Nanobody design review: PilH

The target is the twitching motility two-component system response regulator PilH, from Cyclobacteriaceae.

Target sequence: MNPKIVLVEDEEILRENLKEILEINNFEVSDFSNGNQVLEYLKSNKTSLIISDLMMPEMDGHRLLQQIRSNEWTKDIPFILLSAKIEQDDRDKSFALGADQYLIKPIKTVDLIKSIKSILKD

Starting nanobody, numbered sequentially rather than by an antibody scheme: EVQLVESGGGLVQPGGSLRLSCAASGFTISDYYMSWVRQAPGKGLEWIGRIDHRGKTLYNPSLQSLVTISRDNSKNTLYLQMNSLRAEDTATYYCARSGDINSTILYWGQGTTVTVSS

Predicted starting complex, target first:
């Protein structure tokens, strides 16, 4: 079975592009435009990895990450943040909240796939 | 009440080693991501590493060979072992807990100061 990825990205074109890249690389993808329904989705759907944009309306990626890490059945799911912000403080906060990786936009395909494979190998 | 109290800082010679402790109360440290962070005089905060619910660690790559994070759940205490200390490691060292479900604000201790000097 192909690993299942939850992708959360509010920009439609980027979300579609990332989904296509992941599917070509043999991942199953469930994509969302915001983080509000991700926890409910995860209750019924086994997920190998979450990839989320940091800056999103309503619920940003740090809030989503904290909710994932605070929930018993989701707290161990690997989590990658995508950000346009290059500042050290946002990166450091992301790791302190429990992110497994932090990638700077624009996202290079090779860097994304490398990060995913590294995280999933255990 | 959540409290984090760091200790073990002090003066150490270059090349030396030091173990810092962070005593936690008001919560169980194995339920949260726990981090060590430092701030050198006049500098910004620098994340050192963290330990997760399962005891798995992740480190800042620039510090990975110099530090080890561990915890003792029976004492509700987080540790930072530092080796081969250099003058640039002079800083105030803080432990931090990840936020609750409703907050991305980290909880911080008061810090303990490490000075690496001859």
């Amino acid at each position: 079975m192909n690993p299942k990825i939850v992708l959360v990205e509010d920009e439609e074109i980027l979300r579609e592009n990332l989904k296509e890249i992941l599917e070509i690389n043999n991942f199953e993808v469930s994509d969302f435009s915001n983080g509000n329904q991700v926890l409910e989705y995860l209750k019924s759907n086994k997920t190998s990895l979450i990839i989320s944009d940091l800056m999103m309306p309503e619920m940003d990626g740090h809030r989503l990450l904290q909710q994932i890490r605070s929930n018993e059945w989701t707290k161990d799911i690997p989590f990658i943040l995508l950000s346009a912000k290059i500042e050290q403080d946002d990166r450091d906060k992301s790791f302190a909240l429990g992110a497994d990786q932090y990638l700077i936009k624009p996202i290079k395909t090779v860097d994304l796939i490398k990060s995913i494979k590294s995280i999933l190998k255990d | 009440e959540v409290q984090l109290v760091e200790s073990g800082g002090g003066l150490v010679q270059p090349g030396g080693s030091l173990r810092l402790s962070c005593a936690a109360s008001g919560f169980t440290i194995s339920d949260y991501y726990m981090s060590w962070v430092r701030q050198a005089p006049g500098k910004g905060l620098e994340w050192i590493g963290r330990i997760d619910h399962r005891g798995k660690t992740l480190y800042n790559p620039s510090l990975q060979s110099l530090v080890t994070i561990s915890r003792d759940n029976s004492k509700n205490t987080l540790y930072l072992q530092m080796n081969s200390l250099r003058a640039e490691d002079t800083a105030t060292y803080y432990c931090a807990r990840s936020g609750d479900i409703n907050s991305t604000i980290l909880y911080w201790g008061q810090g303990t100061t490490v000075t690496v000097s001859s």

All structures and binding effects described here come from computation, not measurement.

1. The first candidate makes H53Y in CDR2 and S98A in CDR3, and it ranks worse than its parent, the starting nanobody. In the parent, H53 rests against target K75, while S98 only grazes target Q66 and A96. The larger tyrosine may fit poorly beside the lysine, but the candidate has no reliable pose to confirm this.

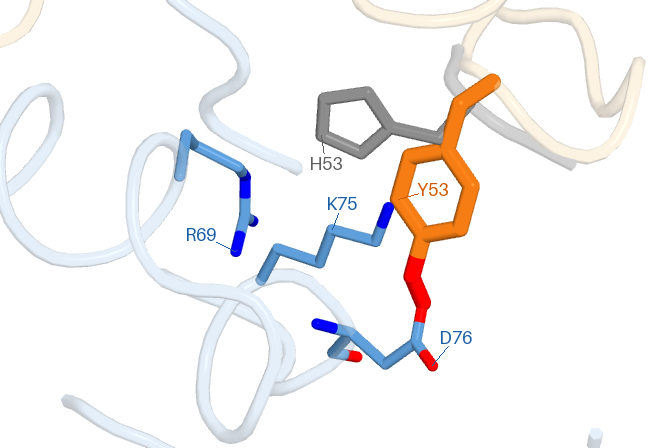
H53Y near target R69, K75 and D76, with the old side chain gray, the new one orange and target residues blue. Only one of the repeated predictions is pictured each time, with dashes for its possible hydrogen bonds; a bond that most other predictions lack is treated as absent in the text.

2. Y33S in CDR1, R50Q in CDR2, and G99A and T104N in CDR3 sharply reduce predicted binding. The parent's Y33 hydrogen-bonds to target R69, and its R50 bonds to the backbone of target F95, G98 and A99 while forming a salt bridge with target D100. Shortening both plausibly costs contact, although the new complex is uncertain.

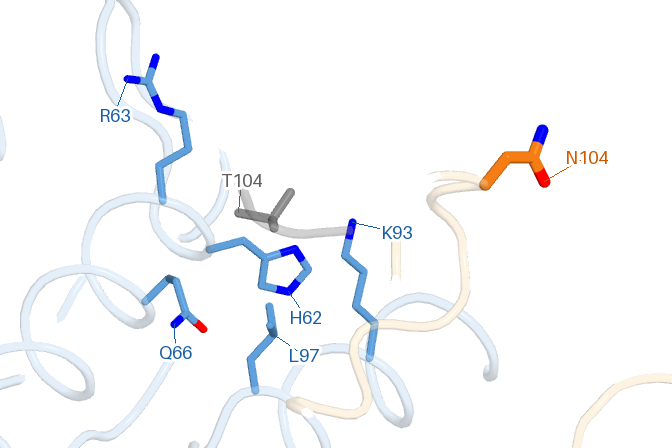
T104N overlaid on the parent's pose, near target H62, R63 and K93.

3. With G99S, N102Y and T104N in CDR3, the design ranks worse. The parent's G99 backbone hydrogen-bonds to target Q66, its T104 bonds to target K93, and its N102 has no steady partner. The loop may change shape, but no dependable pose shows how.

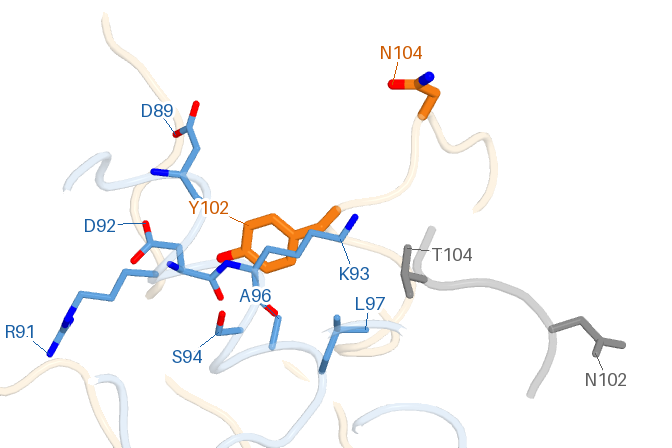
T104N and N102Y overlaid on the parent's pose, with target D92, K93 and L97.

4. The calculation strongly disfavors H53R combined with the CDR3 substitutions D100F and I101L. The parent's I101 lies against target Q67 and S70, and its D100 makes only marginal contact. Arginine might be repelled by target K75, though the candidate cannot be placed with confidence.

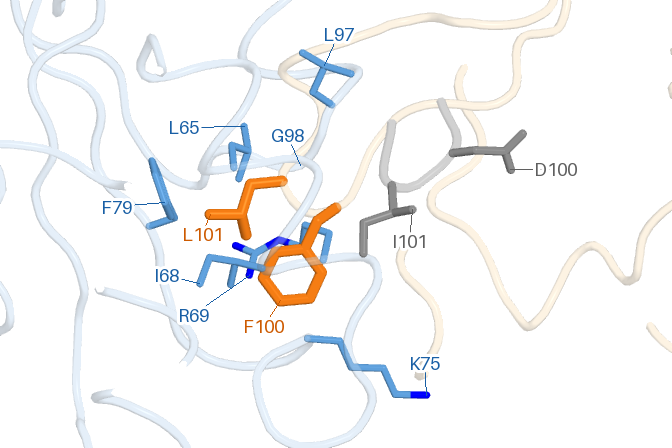
I101L and D100F overlaid on the parent's pose, with target L65, I68 and R69.

5. R50L, together with I101H and L106M in CDR3, ranks far worse. Leucine cannot reproduce the polar bonds of binder R50, and methionine replaces a branched side chain seated on target A96 and L97. Either could matter, but the new contacts are unresolved.

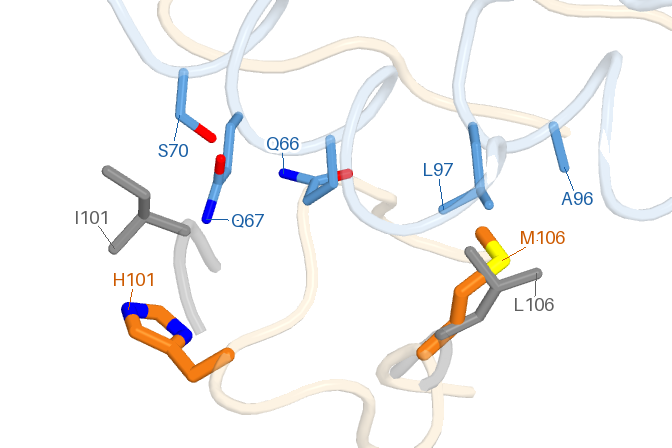
I101H and L106M overlaid on the parent's pose, near target Q67, S70, A96 and L97.

6. H53I, G99T and D100N greatly reduce predicted binding. No trustworthy pose emerges. Threonine branches close to the backbone and allows fewer conformations than glycine, so it may disturb the main-chain hydrogen bond to target Q66.

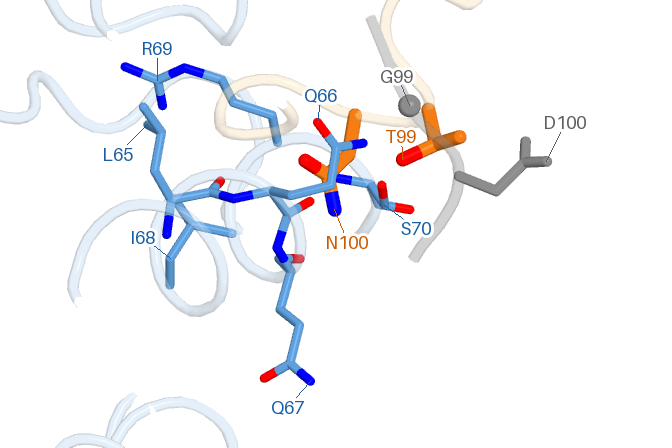
G99T and D100N overlaid on the parent's pose, near target Q66, R69 and S70.

7. S98A, I101K and I105E, all in CDR3, improve predicted binding. Binder K101 keeps the packing against target Q67 and S70, as lysine's long aliphatic stem allows, and adds a backbone hydrogen bond to that glutamine. Binder E105 brings a complementary charge just within reach of target K93, and binder A98 stays in light contact. The gain cannot be divided among them, and all three carry forward in the new parent.

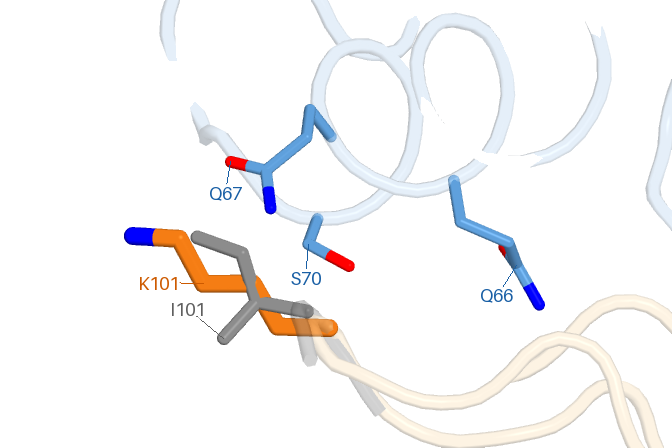
I101K beside target Q66, Q67 and S70.

8. Pairing L58E in CDR2 with G99P ranks far worse. The parent's L58 sits against target F95 and D100, where glutamate would meet a nonpolar ring and a like charge. Proline lacks an amide hydrogen and stiffens the backbone that bonds to target Q66. Without a reliable pose, both explanations remain inferences.

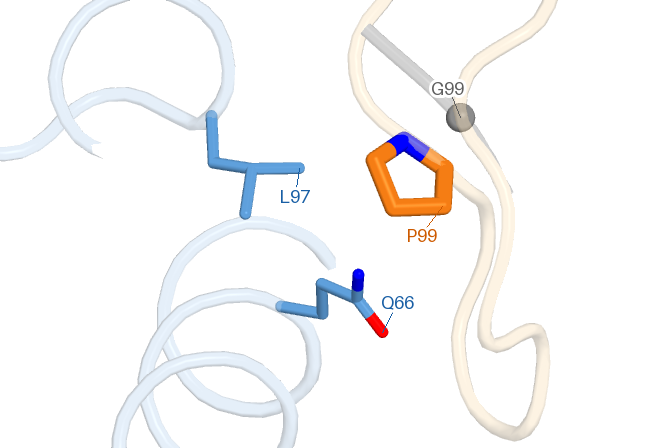
G99P near target Q66 and L97.

9. L58Y, G99A, D100S and T104I are strongly disfavored. They alter the leucine on target F95 and the residues whose backbone bonds reach target Q66 and K93. Added bulk could crowd these sites, but the modelled complex is too uncertain to tell.

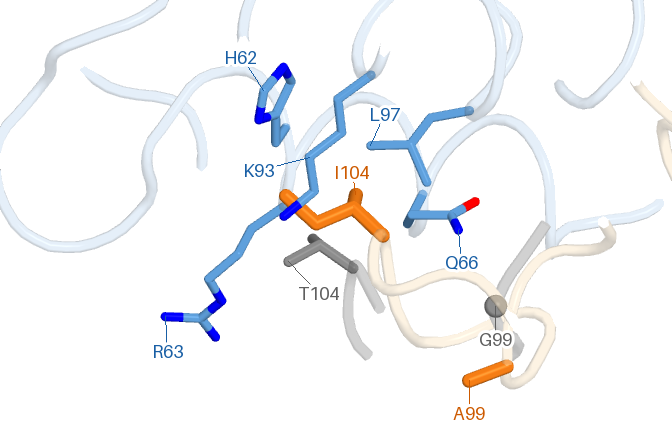
T104I and G99A overlaid on the parent's pose, near target R63, Q66 and K93.

10. With Y33H and A98D, predicted binding falls steeply. Histidine may be too short to keep the tyrosine's bond to target R69, while aspartate puts a charge near the nonpolar target A96 and L97. Neither new side chain is confidently located.

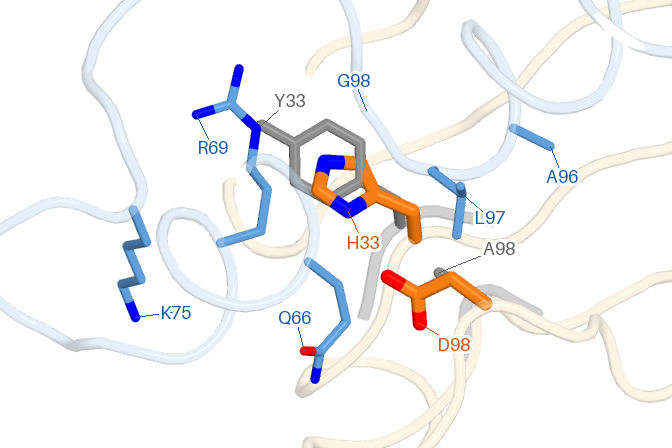
Y33H and A98D near target R69, A96, L97 and G98.

11. A candidate with H53R, K56Y and L58Y in CDR2, plus D100S, ranks far worse. The parent's H53 hydrogen-bonds to target D76, and its K56 forms a salt bridge with target D122. Three bulky replacements in one loop may spoil its fit, though no firm pose supports this.

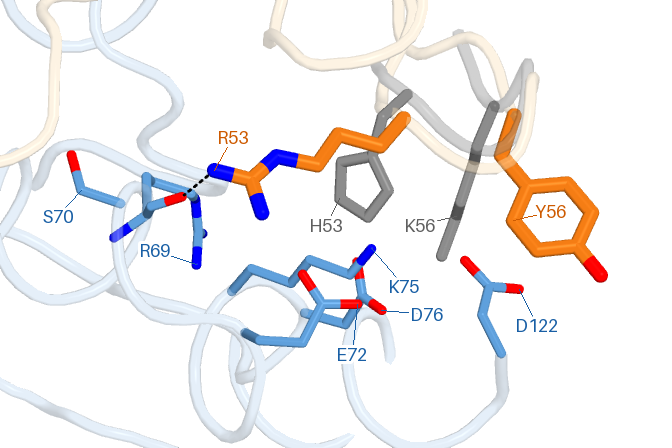
H53R and K56Y near target K75, D76 and D122.

12. K56R and T104N together rank better. Binder N104 keeps the packing against target H62 and R63 and the backbone bond to target K93, and it also reaches target Q66. Binder R56 only brushes target D122, losing the salt bridge. The contacts suggest that asparagine suits this polar helix face, but its effect is not isolated. This candidate becomes the parent.

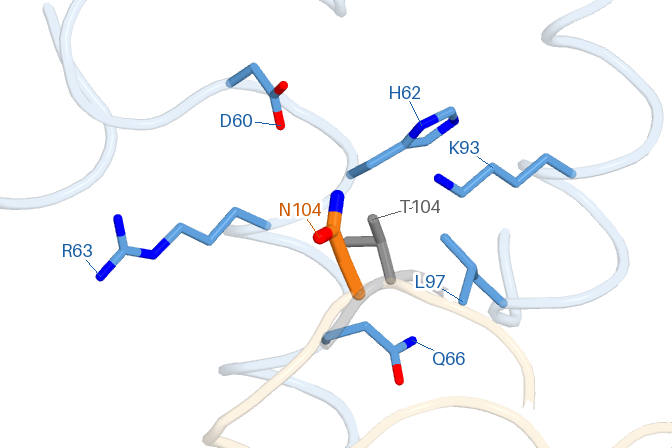
T104N among target H62, R63, Q66 and K93.

13. R50Q, R56P and L106V reduce predicted binding by a wide margin. Glutamine gives up the charge pairing with target D100, proline constrains CDR2, and valine has less reach toward target A96 and L97. With the pose unsettled, the cause remains open.

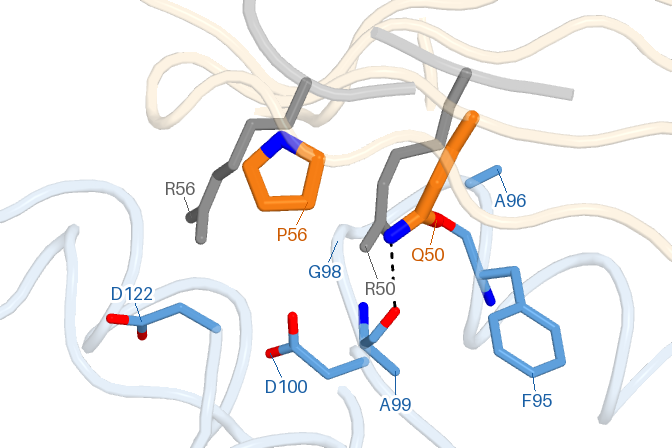
R50Q and R56P near target F95, D100 and D122.

14. The calculation disfavors R50H, L58P and K101E. Binder H50 keeps the bond to the target F95 backbone but loses those to target A99 and D100. Binder P58 loses contact with target F95, and binder E101 retains a backbone bond to target Q67 but not S70. Binder N104 also leaves target Q66. Gains elsewhere, including a salt bridge from binder D31 to target K75, apparently do not compensate.

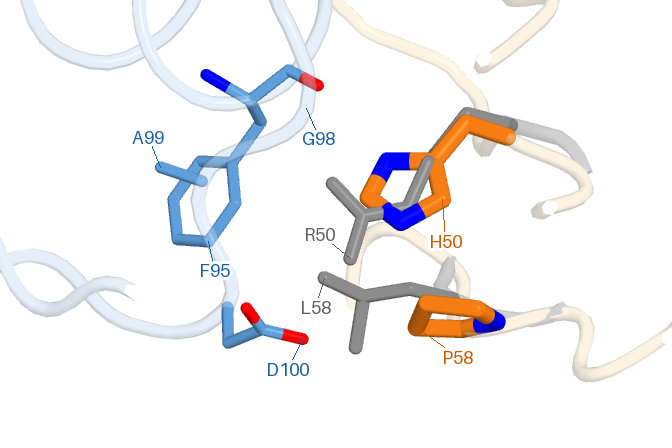
R50H and L58P near target F95, G98, A99 and D100.

15. Y33T, H53F and G99D rank far worse. The candidate gives up the ring lying on target R69 and G98 and the histidine bonded to target D76, and it adds a charge beside target Q66. Any of these might contribute, but no convincing complex is predicted.

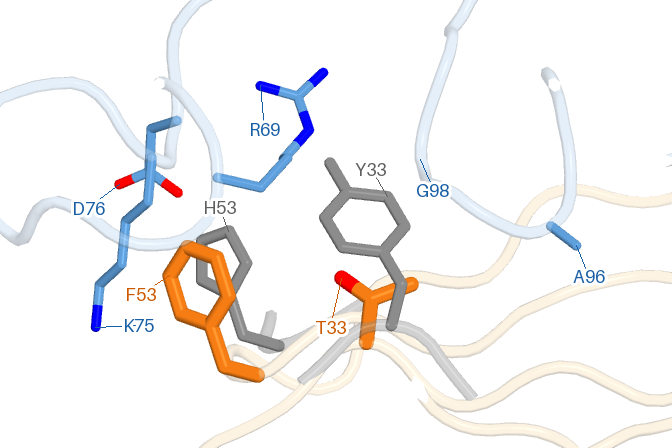
Y33T and H53F near target R69, K75 and D76.

16. Under Y33E, G99Y, D100Q and K101S, predicted binding is much reduced. Position 33 again loses its ring, and a bulky residue enters the CDR3 stretch whose backbone bonds to target Q66, Q67 and S70. Lost packing and crowding are plausible, although the arrangement is uncertain.

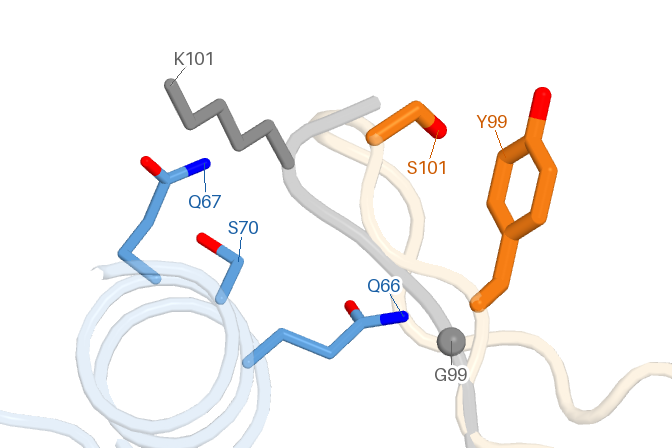
G99Y and K101S beside target Q66, Q67 and S70.

17. S35D in CDR1, with L58M and E105M, is heavily disfavored. The parent's S35 sits against target A96, probably a poor place for a charge. Its E105 forms a salt bridge with target K93 that methionine cannot make, and its L58 covers target F95. The replacements have no dependable pose.

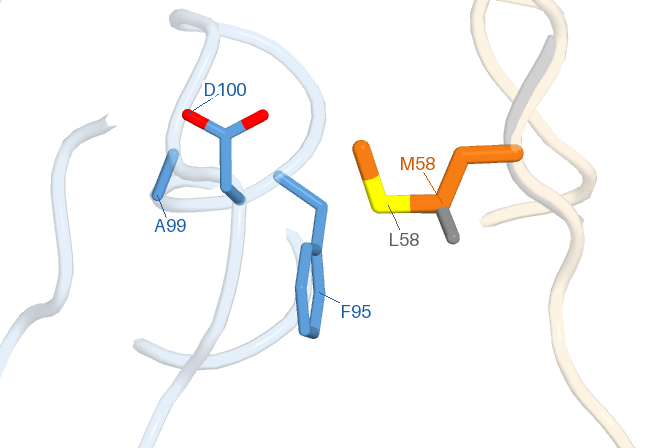
L58M overlaid on the parent's pose, near target F95, A99 and D100.

18. R50N, H53G, G99S and N102Y greatly improve predicted binding. Binder Y102 engages a helix at a position that had no steady contact, packing against target R63, making a backbone bond to it and hydrogen-bonding to target Q67. Binder S99 keeps the backbone bond to target Q66. Binder N50 retains only the bond to the target F95 backbone, and binder G53 has no lasting contact. These smaller residues may let CDR1 settle closer, since binder Y33 gains target D100 and binder D31 bonds to target K75. Meanwhile, binder K101 loses its bonds to target Q67 and S70, and binder N104 leaves target H62. All four substitutions are kept, with their individual shares unknown.

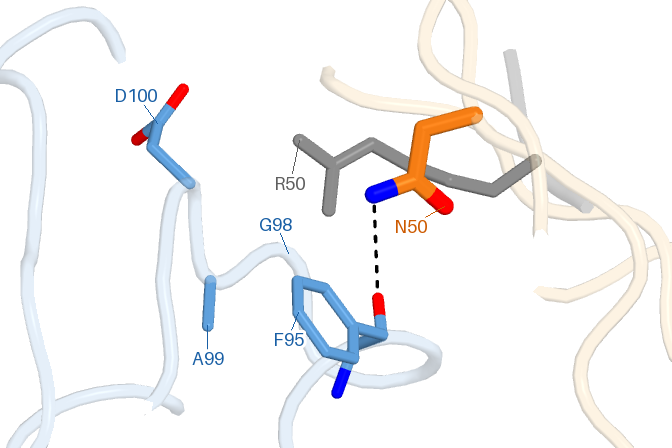
R50N near target F95, G98, A99 and D100.

Candidate 18 is the best overall, ranking far better than the start with a confidently predicted interface. It carries R50N, H53G, K56R, S98A, G99S, I101K, N102Y, T104N and I105E.

Final sequence: EVQLVESGGGLVQPGGSLRLSCAASGFTISDYYMSWVRQAPGKGLEWIGNIDGRGRTLYNPSLQSLVTISRDNSKNTLYLQMNSLRAEDTATYYCARASDKYSNELYWGQGTTVTVSS

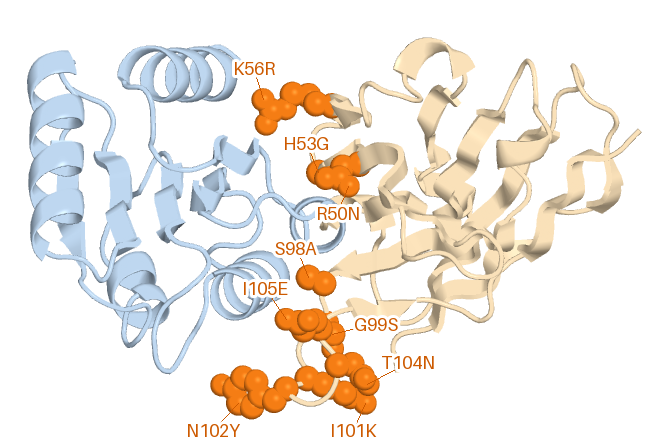
The final complex, with PilH pale blue, the nanobody pale orange and side chains that differ from the start as orange spheres.

The predictions favor a binder that covers target F95 to G98 with aromatic and aliphatic side chains: Y33, framework W47, L58 and L106. Beside them, small neutral polar residues, binder S35 and N50, hydrogen-bond to the target backbone. Along target R63, Q66 and Q67, the favored CDR3 makes backbone bonds through S99, K101, Y102 and N104, with an aromatic ring at 102. An acidic residue at binder 105 pairs with target K93, whereas salt bridges to target D100 and D122 appear dispensable.

Every candidate that replaces binder Y33, L58, D100 or L106 is disfavored, although contacts do not explain the aspartate's case. The calculation also argues against anything but glycine or serine at binder 99, bulky replacements at 53, and acidic residues at 35 or 98. These preferences all come from grouped substitutions, and context matters: G99S, N102Y and T104N rank worse on the starting nanobody, yet all appear in the best design. The predictions favor keeping them together with its other substitutions, including the compact N50 and G53.